Interviewer: An arginine juts from a helix at the centre of this site, on a heavy metal-associated domain protein from Subdoligranulum. The target sequence is: MPDDTGGRQHRRFPTTNKNQEDRILMKKMMKVEGMHCAGCSGRLKRLLEALPAVESAAADHAAGTAEVTLKSDLSADALKATVEKAGFTLVSVESAG

The starting antibody Fv is: VH: EVQLVQSGAEVKKPGSSVKVSCKASGGTISNYIVSWVRQAPGQGLEWMGGYNLASGTINYAQKFQGRVTITADESTSTAYMELSSLRSEDTAVYYCARSPDIPEEDAGDDPNWFAYWGQGTLVTVSS VL: DIQMTQSPSSLSASVGDRVTITCRASQSILAFFNWYQQKPGKAPKLLIYDALLLQSGVPSRFSGSGSGTDFTLTISSLQPEDFATYYCQQDKSFPLTFGQGTKLEIK

Predicted complex (target, then binder):
């Protein structure tokens, strides 16, 4: 998809710079039950970061949340499987654009 | 790279004490857990205790509480384990081992697997 | 204390075999679970941490699985250098505890 600056002004889209969009990593936010300690958060983070599609991850046991920043698409099922392997329950997943 | 080099083998009499040193190189002494694990001849691994150098917390296995003391000297990157009131059943190889580095954001219930091990120190307790 | 029970205590296998060693925790330890290999006269070596994750430098024929109470170490095609004793270990709660070991011998 070409960049909207330049010769595309009479056609559409507020430019989202295509290169900038391609460099913005996708994020998914998760609600996770069963994390009762900082060690729980740390293990989930490491397990998520081991997935090839994941650039980085964070987990917050106090909030009951986790976040992945993705290099490439990753299904909710793959996230669920990883959260369950860590011993926790994935309640919801939302894309955060 | 992390290396853990322990002091040499010791022969001790019952009732005495032993102090084993564990010198670290190639990393910082202050952001991991150093643990002591022993192995009697022909037997499995037994955790004795650990010193979380990031938090300052020390934990001992109840079996050794009162007999084991774990210390560290950051200026020399050396940890020590002292076991007192030795008995013949304390004959074992004593290992120091350390956790992975503890990231600041994970402080608290820190990872406590043994990523790096010293070469072991044989302590023989005989009359 | 959390007891870690390995099975089998020993086994004999041939080079090329697929080998499975199990470890059961006396209560749930989530993924706070690690595997070690030890050869005679040498210190243990970390193989698997967080139940599933392969330590740097460990061959990909080693894999870990499980969560909660039941854990498995698998060697997909046994090599001559894999004959050793294997230990599981939990780091969920103090005291840290190891399984009793599984001795893997040449058939």
């Amino acid at each position: 998809m070409p960049d909207d600056t330049g010769g595309r002004q009479h056609r559409r889209f507020p430019t989202t710079n295509k290169n900038q969009e391609d460099r913005i990593l996708m994020k998914k936010m998760m609600k996770v039950e069963g994390m009762h300690c900082a060690g729980c958060s740390g293990r989930l983070k490491r397990l998520l970061e081991a997935l090839p599609a994941v650039e980085s991850a964070a987990a917050d046991h106090a909030a009951g949340t986790a976040e992945v920043t993705l290099k490439s698409d990753l299904s909710a099922d793959a996230l669920k499987a990883t959260v369950e392997k860590a011993g926790f329950t994935l309640v919801s997943v939302e894309s955060a654009g | 790279e992390v290396q853990l080099v322990q002091s040499g083998a010791e022969v001790k009499k019952p009732g005495s004490s032993v102090k084993v040193s564990c010198k670290a190189s190639g990393g910082t002494i202050s952001n991991y857990i150093v643990s002591w694990v022993r192995q009697a001849p022909g037997q499995g691994l037994e955790w004795m205790g650990g010193y979380n150098l990031a938090s300052g917390t020390i934990n001992y296995a109840q079996k050794f509480q009162g007999r084991v003391t774990i210390t560290a000297d950051e200026s020399t990157s050396t940890a020590y384990m002292e076991l007192s009131s030795l008995r013949s059943e304390d004959t074992a190889v004593y290992y120091c081992a350390r956790s992975p580095d503890i990231p600041e954001e994970d402080a608290g219930d820190d990872p406590n697997w043994f990523a790096y091990w010293g070469q072991g120190t044989l302590v023989t307790v005989s009359s | 204390d959390i007891q870690m029970t390995q099975s089998p205590s020993s086994l004999s296998a041939s080079v090329g075999d697929r080998v499975t060693i199990t470890c059961r925790a006396s209560q749930s330890i989530l993924a706070f679970f690690n595997w070690y290999q030890q050869k005679p006269g040498k210190a243990p070596k970390l193989l698997i941490y967080d139940a599933l994750l392969l330590q740097s430098g460990v061959p990909s024929r080693f894999s870990g699985s499980g969560s909660g109470t039941d854990f498995t170490l698998t060697i997909s095609s046994l090599q001559p250098e894999d004959f050793a004793t294997y230990y599981c270990q939990q780091d969920k709660s103090f005291p840290l505890t190891f399984g009793q070991g599984t001795k893997l011998e040449i058939k």

How do they meet?

Designer: All structures and outcomes here are model predictions, not measurements. H: and L: mark the heavy and light chains, each numbered sequentially; target residues have no prefix. That arginine, Arg43, forms salt bridges with L:Asp50 and L:Asp91, while CDR-H3 reaches Gly39 and Arg46.

Interviewer: What does L:Leu52→Tyr do? This CDR-L2 leucine rests against Leu47 and Lys85.

Designer: It ranks far better and becomes the parent, the design that further mutations build on. Tyrosine keeps both partners, and L:Ser67 stops packing against Lys85. The ring may cover this patch more fully, though the contacts alone don't explain the gain.

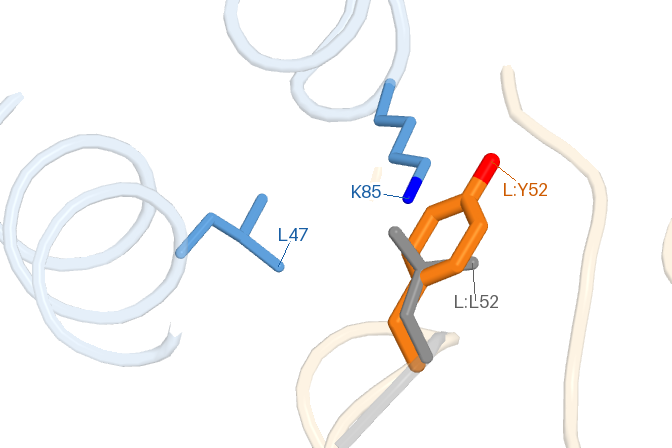
L:Leu52→Tyr beside Leu47 and Lys85, with the old side chain gray, the new one orange and target residues blue. Here and below, any dashes link polar atoms that lie close in one sampled model; the text goes by what most predictions agree on, which may be fewer bonds.

Interviewer: And H:Asp109→Leu + H:Asn112→Tyr + L:Tyr52→Gln? The aspartate touches Gly39 and Gly42 and pairs with Arg46, the asparagine grazes Arg43, and the tyrosine covers Leu47 and Lys85.

Designer: A large predicted loss, with no reliable placement on the target. Losing the ring and a salt bridge could both contribute.

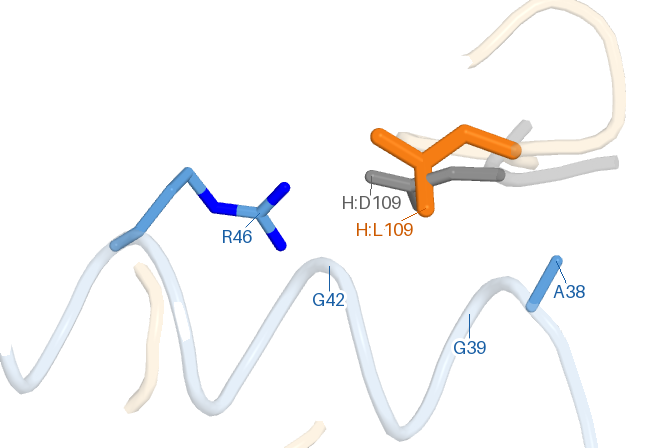
H:Asp109→Leu near Ala38, Gly39, Gly42 and Arg46.

Interviewer: What about H:Asp109→Gly + L:Leu30→Ser + L:Asp50→Gln? Both aspartates pair with Arg46, L:Asp50 also with Arg43, and the leucine lies against Gly87 and Phe88.

Designer: That ranks far worse, and its pose is uncertain. It plausibly strips away too much negative charge and nonpolar contact.

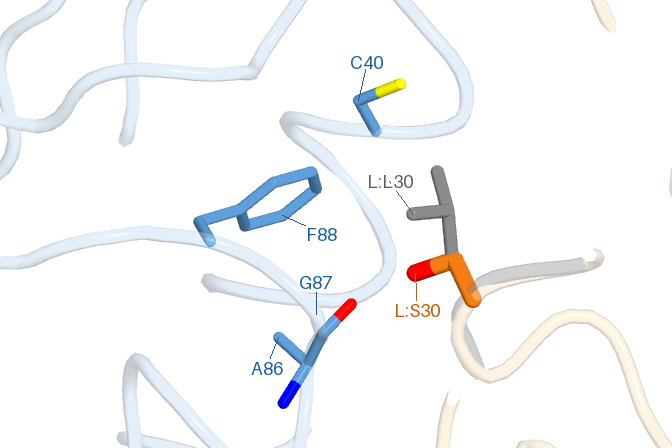
L:Leu30→Ser, laid onto the parent's pose, near Cys40, Gly87 and Phe88.

Interviewer: How does H:Trp113→Phe fare? This CDR-H3 tryptophan leans on Arg43 and Arg46.

Designer: About level, so the parent stays. Phenylalanine keeps only Arg46, and H:Asp109 leaves Gly39. A smaller ring seems sufficient.

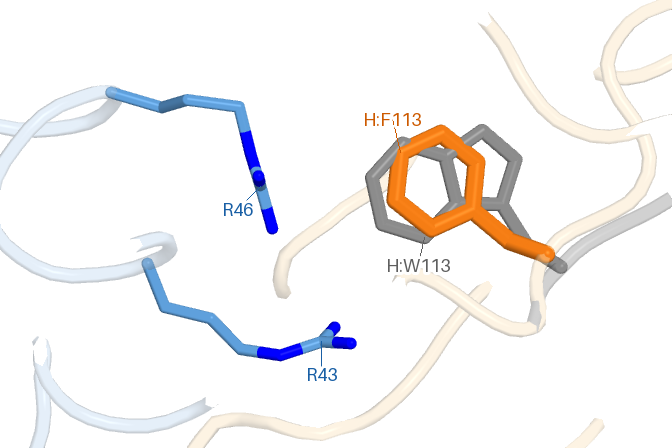
H:Trp113→Phe beside Arg43 and Arg46.

Interviewer: Take L:Leu30→Ile + L:Phe32→Trp + L:Tyr52→Leu. In CDR-L1, the leucine meets Gly87 and Phe88, and the phenylalanine Gly39, Cys40 and Arg43. The tyrosine meets Leu47 and Lys85.

Designer: The variant ranks far worse and has no dependable pose. Undoing the tyrosine gain might suffice to explain that, so the other mutations can't be judged.

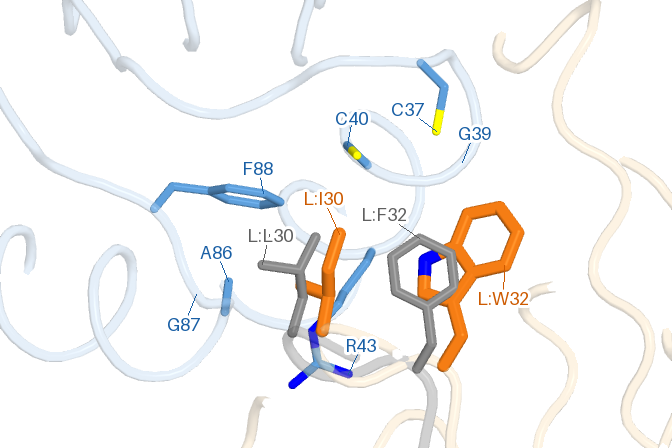
L:Phe32→Trp + L:Leu30→Ile near Gly39, Cys40, Arg43 and Phe88.

Interviewer: And H:Asp109→Tyr + L:Phe33→Leu + L:Tyr52→Leu? These replace an Arg46 partner, a ring that brushes Arg43, and the ring over Leu47 and Lys85.

Designer: Another large predicted loss, with the interface unresolved. A tyrosine in CDR-H3 apparently doesn't make up for what is removed.

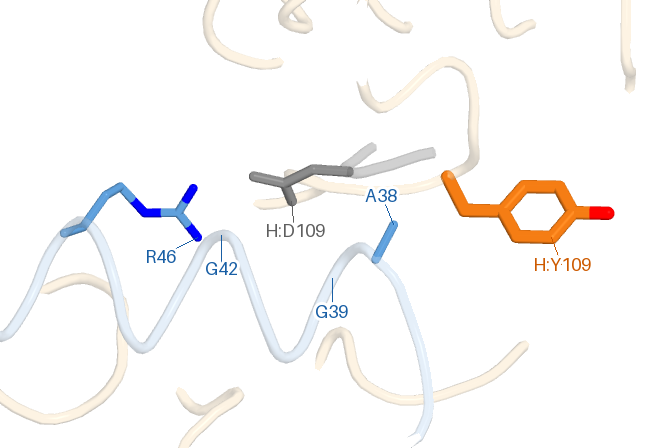
H:Asp109→Tyr, laid onto the parent's pose, near Gly39, Gly42 and Arg46.

Interviewer: What of H:Asp106→Tyr + L:Leu30→Glu + L:Asp50→Asn? H:Asp106 has no stable partner, the leucine touches Gly87 and Phe88, and L:Asp50 bridges both arginines.

Designer: It ranks far worse, with no trustworthy pose. I suspect a cost from putting charge beside Phe88 while removing it beside the arginines.

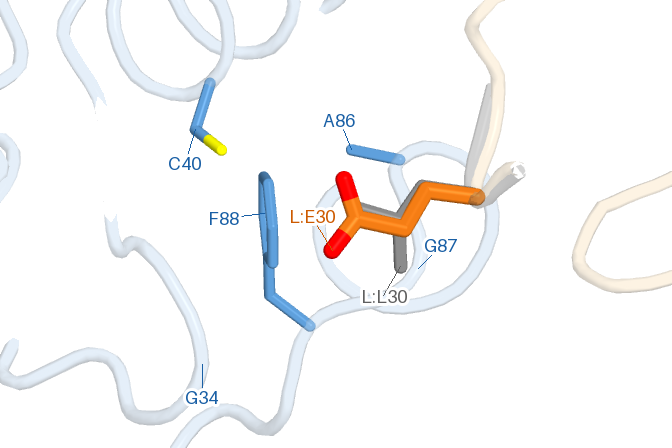
L:Leu30→Glu, laid onto the parent's pose, near Cys40, Gly87 and Phe88.

Interviewer: Consider L:Leu30→Ile + L:Tyr52→Leu + L:Asp91→Thr. That alters the contacts with the Phe88 loop, with Leu47 and Lys85, and CDR-L3's salt bridge to Arg43.

Designer: The predicted loss is large. The pose shifts, isoleucine only skims Arg43, Ala86 and Gly87, and threonine finds no lasting partner. L:Leu52 keeps the tyrosine's neighbours, but L:Ala31 loses Ala86 and H:Asp109 loses Gly39. The missing ring and charge may both matter.

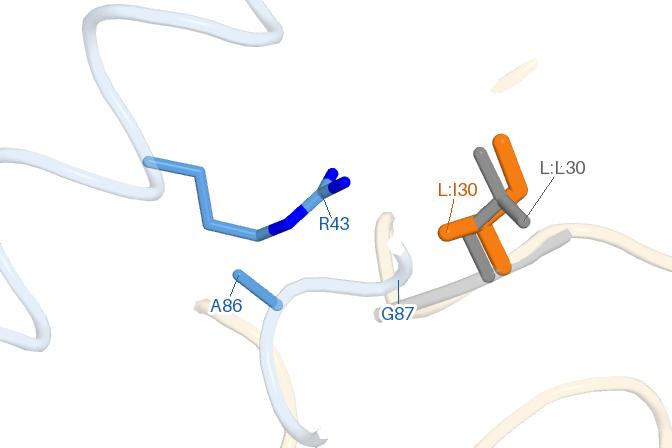
L:Leu30→Ile, with the parent laid onto the new pose, near Arg43, Ala86 and Gly87.

Interviewer: And L:Ala31→Ile + L:Phe32→Gly? The alanine touches Ala86, while the phenylalanine covers Gly39, Cys40 and Arg43.

Designer: This ranks better and becomes the parent. Isoleucine spans Arg43, Leu47 and Ala86, while glycine hardly reaches Arg43. L:Asp91 adds a backbone hydrogen bond with Arg43, and L:Leu30 loses Gly87. Filling the nonpolar space between the helices probably helps, and removing the ring may make room, but neither mutation is isolated.

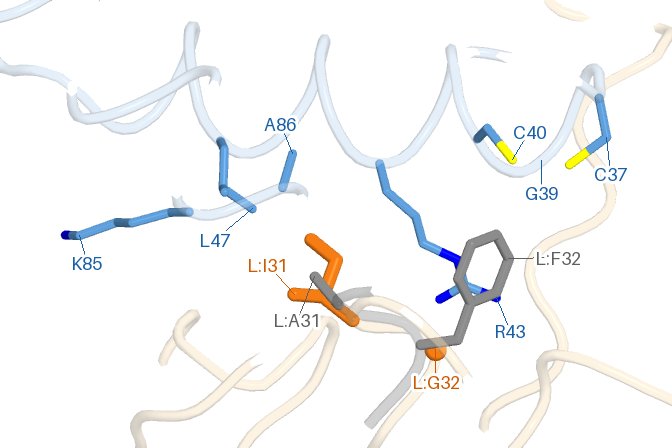
L:Ala31→Ile + L:Phe32→Gly near Gly39, Cys40, Arg43, Leu47 and Ala86.

Interviewer: What happens with L:Tyr52→Ile + L:Leu53→Ala + L:Asp91→Ser? The tyrosine now rests on Lys85, the leucine on Arg46 and Leu47, and the aspartate holds Arg43.

Designer: It ranks far worse and can't be placed with confidence. Smaller CDR-L2 side chains and a lost charge likely leave too little support.

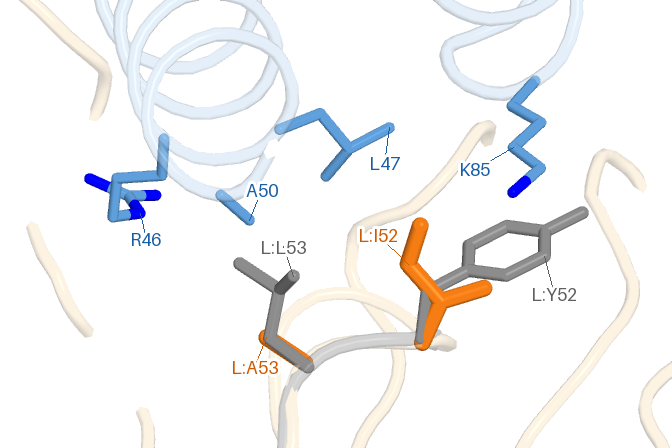
L:Tyr52→Ile + L:Leu53→Ala, laid onto the parent's pose, near Arg46, Leu47, Ala50 and Lys85.

Interviewer: How about H:Asp109→Thr + H:Trp113→Phe + L:Phe94→Lys? The aspartate touches Gly42 and pairs with Arg46, the tryptophan lies on Arg46, and L:Phe94 has no consistent contact.

Designer: A predicted gain, and all three carry forward. Threonine sits against Ala38 and Gly42, phenylalanine keeps Arg46, and lysine finds no stable partner. L:Asp50 loses its salt bridge to Arg43. Compact threonine may suit this flat stretch of helix. The ring swap alone is neutral on an earlier parent, but the credit here can't be assigned.

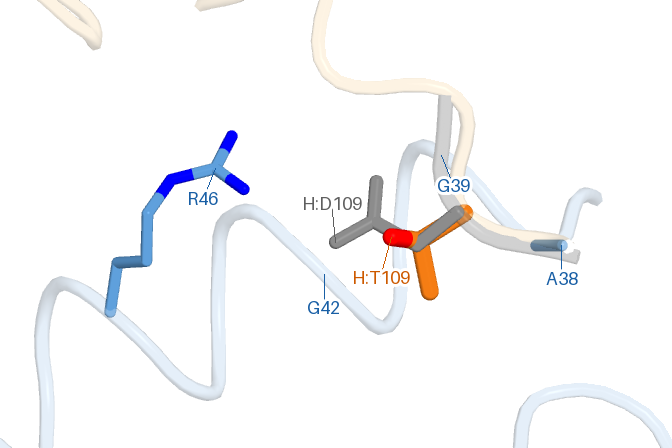
H:Asp109→Thr near Ala38, Gly39, Gly42 and Arg46.

Interviewer: And H:Phe113→Met + L:Asp91→Tyr, replacing the ring on Arg46 and the salt bridge to Arg43?

Designer: That ranks worse. Methionine merely grazes Arg46. Tyrosine lies against Arg43 and hydrogen-bonds to Arg46, and L:Ser67 gains a hydrogen bond to the Lys85 backbone. These apparently don't repay the lost charge pairing and aromatic packing.

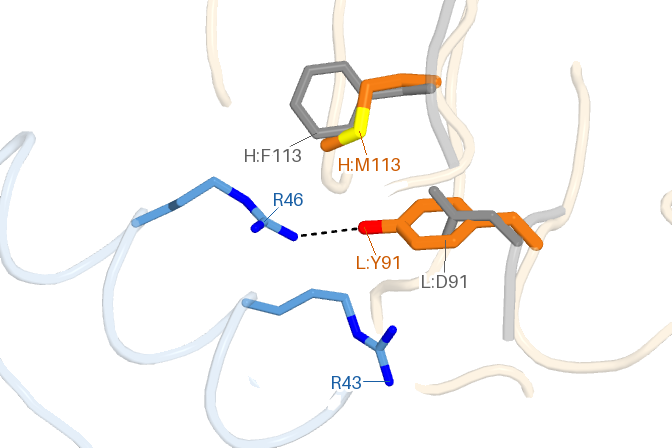
L:Asp91→Tyr + H:Phe113→Met beside Arg43 and Arg46.

Interviewer: What does H:Asp106→Phe do? In this parent, the aspartate sits against Lys45 in a salt bridge.

Designer: It brings a large predicted loss. The binder shifts, and phenylalanine only brushes Ala59. As a lone mutation, it suggests that the Lys45 pairing helps hold CDR-H3 in place.

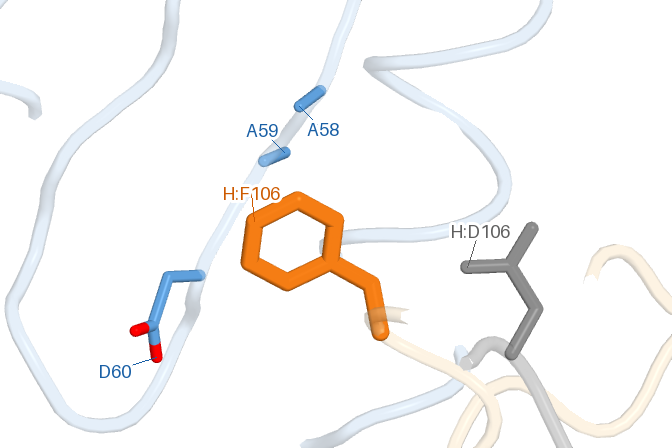
H:Asp106→Phe, with the parent laid onto the new pose, near Ala58, Ala59 and Asp60.

Interviewer: Take L:Ile31→Ser + L:Gln55→Asp + L:Asp91→Ser. The isoleucine touches Arg43, Leu47 and Ala86, the glutamine has no regular partner, and the aspartate pairs with Arg43.

Designer: The variant ranks worse. L:Ser31 hydrogen-bonds to Arg43 and the Lys85 backbone, while the other two make no lasting contact. H:Glu105 gains a salt bridge to Lys45, L:Tyr52 reaches Leu47, and L:Leu53 reaches Ala50. The lost nonpolar bulk and Arg43 pairing presumably outweigh all that.

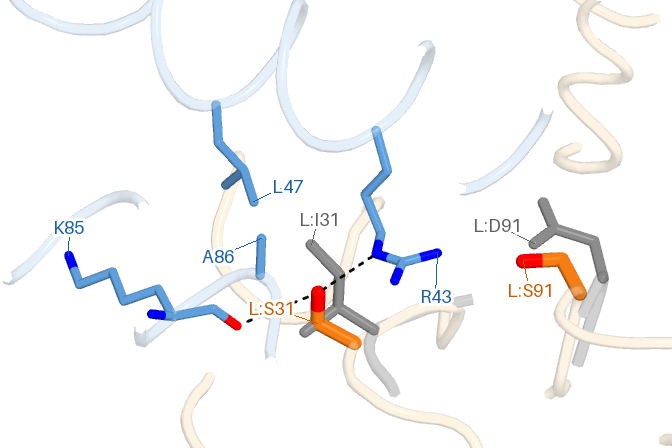
L:Ile31→Ser + L:Asp91→Ser near Arg43, Leu47, Lys85 and Ala86.

Interviewer: And L:Leu53→Glu, where leucine lies against Arg46 and Leu47?

Designer: It ranks far worse. Glutamate scarcely touches Leu47 and forms no salt bridge with Arg46, while H:Asp110 takes over Ala38 from H:Thr109. Despite the nearby positive charge, this spot seems to need nonpolar packing.

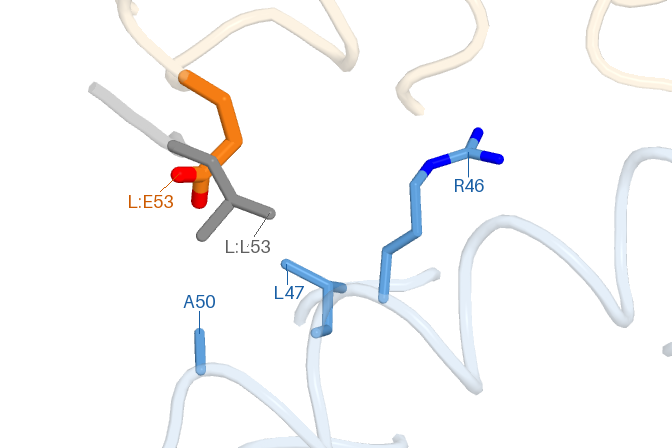
L:Leu53→Glu near Arg46, Leu47 and Ala50.

Interviewer: What about L:Asp91→Glu, at the salt bridge with Arg43?

Designer: Essentially no change in rank, so the parent stays. Glutamate keeps the bridge, suggesting that charge matters more than length here.

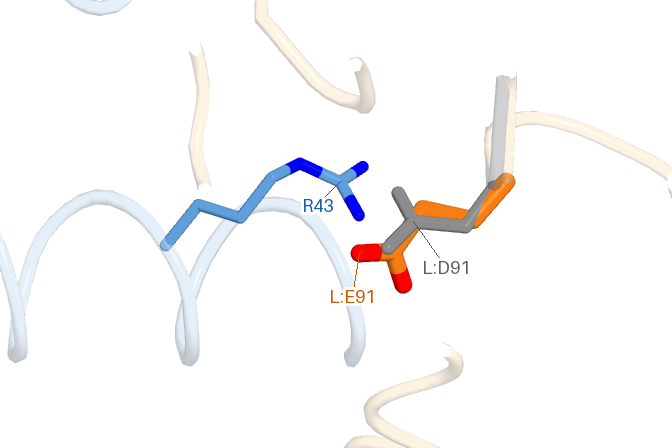
L:Asp91→Glu beside Arg43.

Interviewer: Which design ranks best overall?

Designer: The one carrying H:Asp109→Thr + H:Trp113→Phe + L:Ala31→Ile + L:Phe32→Gly + L:Leu52→Tyr + L:Phe94→Lys. It ranks far better than the start, with a confidently predicted interface. Its sequence is: VH: EVQLVQSGAEVKKPGSSVKVSCKASGGTISNYIVSWVRQAPGQGLEWMGGYNLASGTINYAQKFQGRVTITADESTSTAYMELSSLRSEDTAVYYCARSPDIPEEDAGTDPNFFAYWGQGTLVTVSS VL: DIQMTQSPSSLSASVGDRVTITCRASQSILIGFNWYQQKPGKAPKLLIYDAYLLQSGVPSRFSGSGSGTDFTLTISSLQPEDFATYYCQQDKSKPLTFGQGTKLEIK

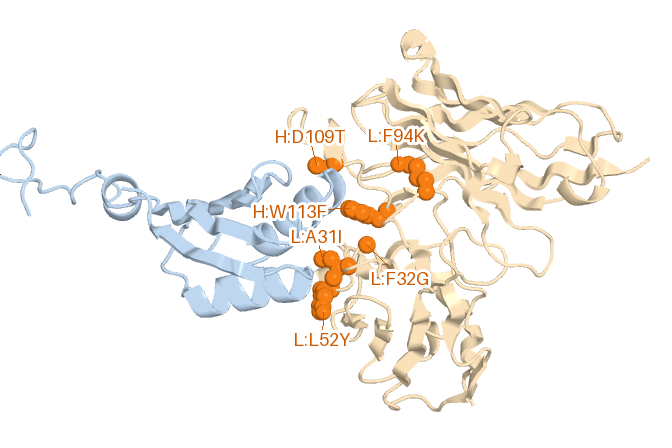
The whole final complex, with the target pale blue, the binder pale orange and side chains that differ from the start as orange spheres.

Interviewer: So what does this target want from a binder?

Designer: The predictions favor acids facing its basic helix: H:Asp106 at Lys45, L:Asp50 at Arg46, and aspartate or glutamate at L:91 for Arg43. Around them they favor close packing, with L:Tyr52 on Lys85, L:Leu53 on Arg46 and Leu47, and an aromatic ring at H:113 on Arg46.

Support for L:Asp50 comes only from combined mutations. The same holds for L:Leu30 on Phe88, L:Ile31 between the helices with L:Gly32 beside it, and H:Thr109 against Ala38 and Gly42.

The predictions argue against charge at L:53, returning to leucine at L:52, and giving up the acids at H:106 or L:91, even when new contacts appear in exchange.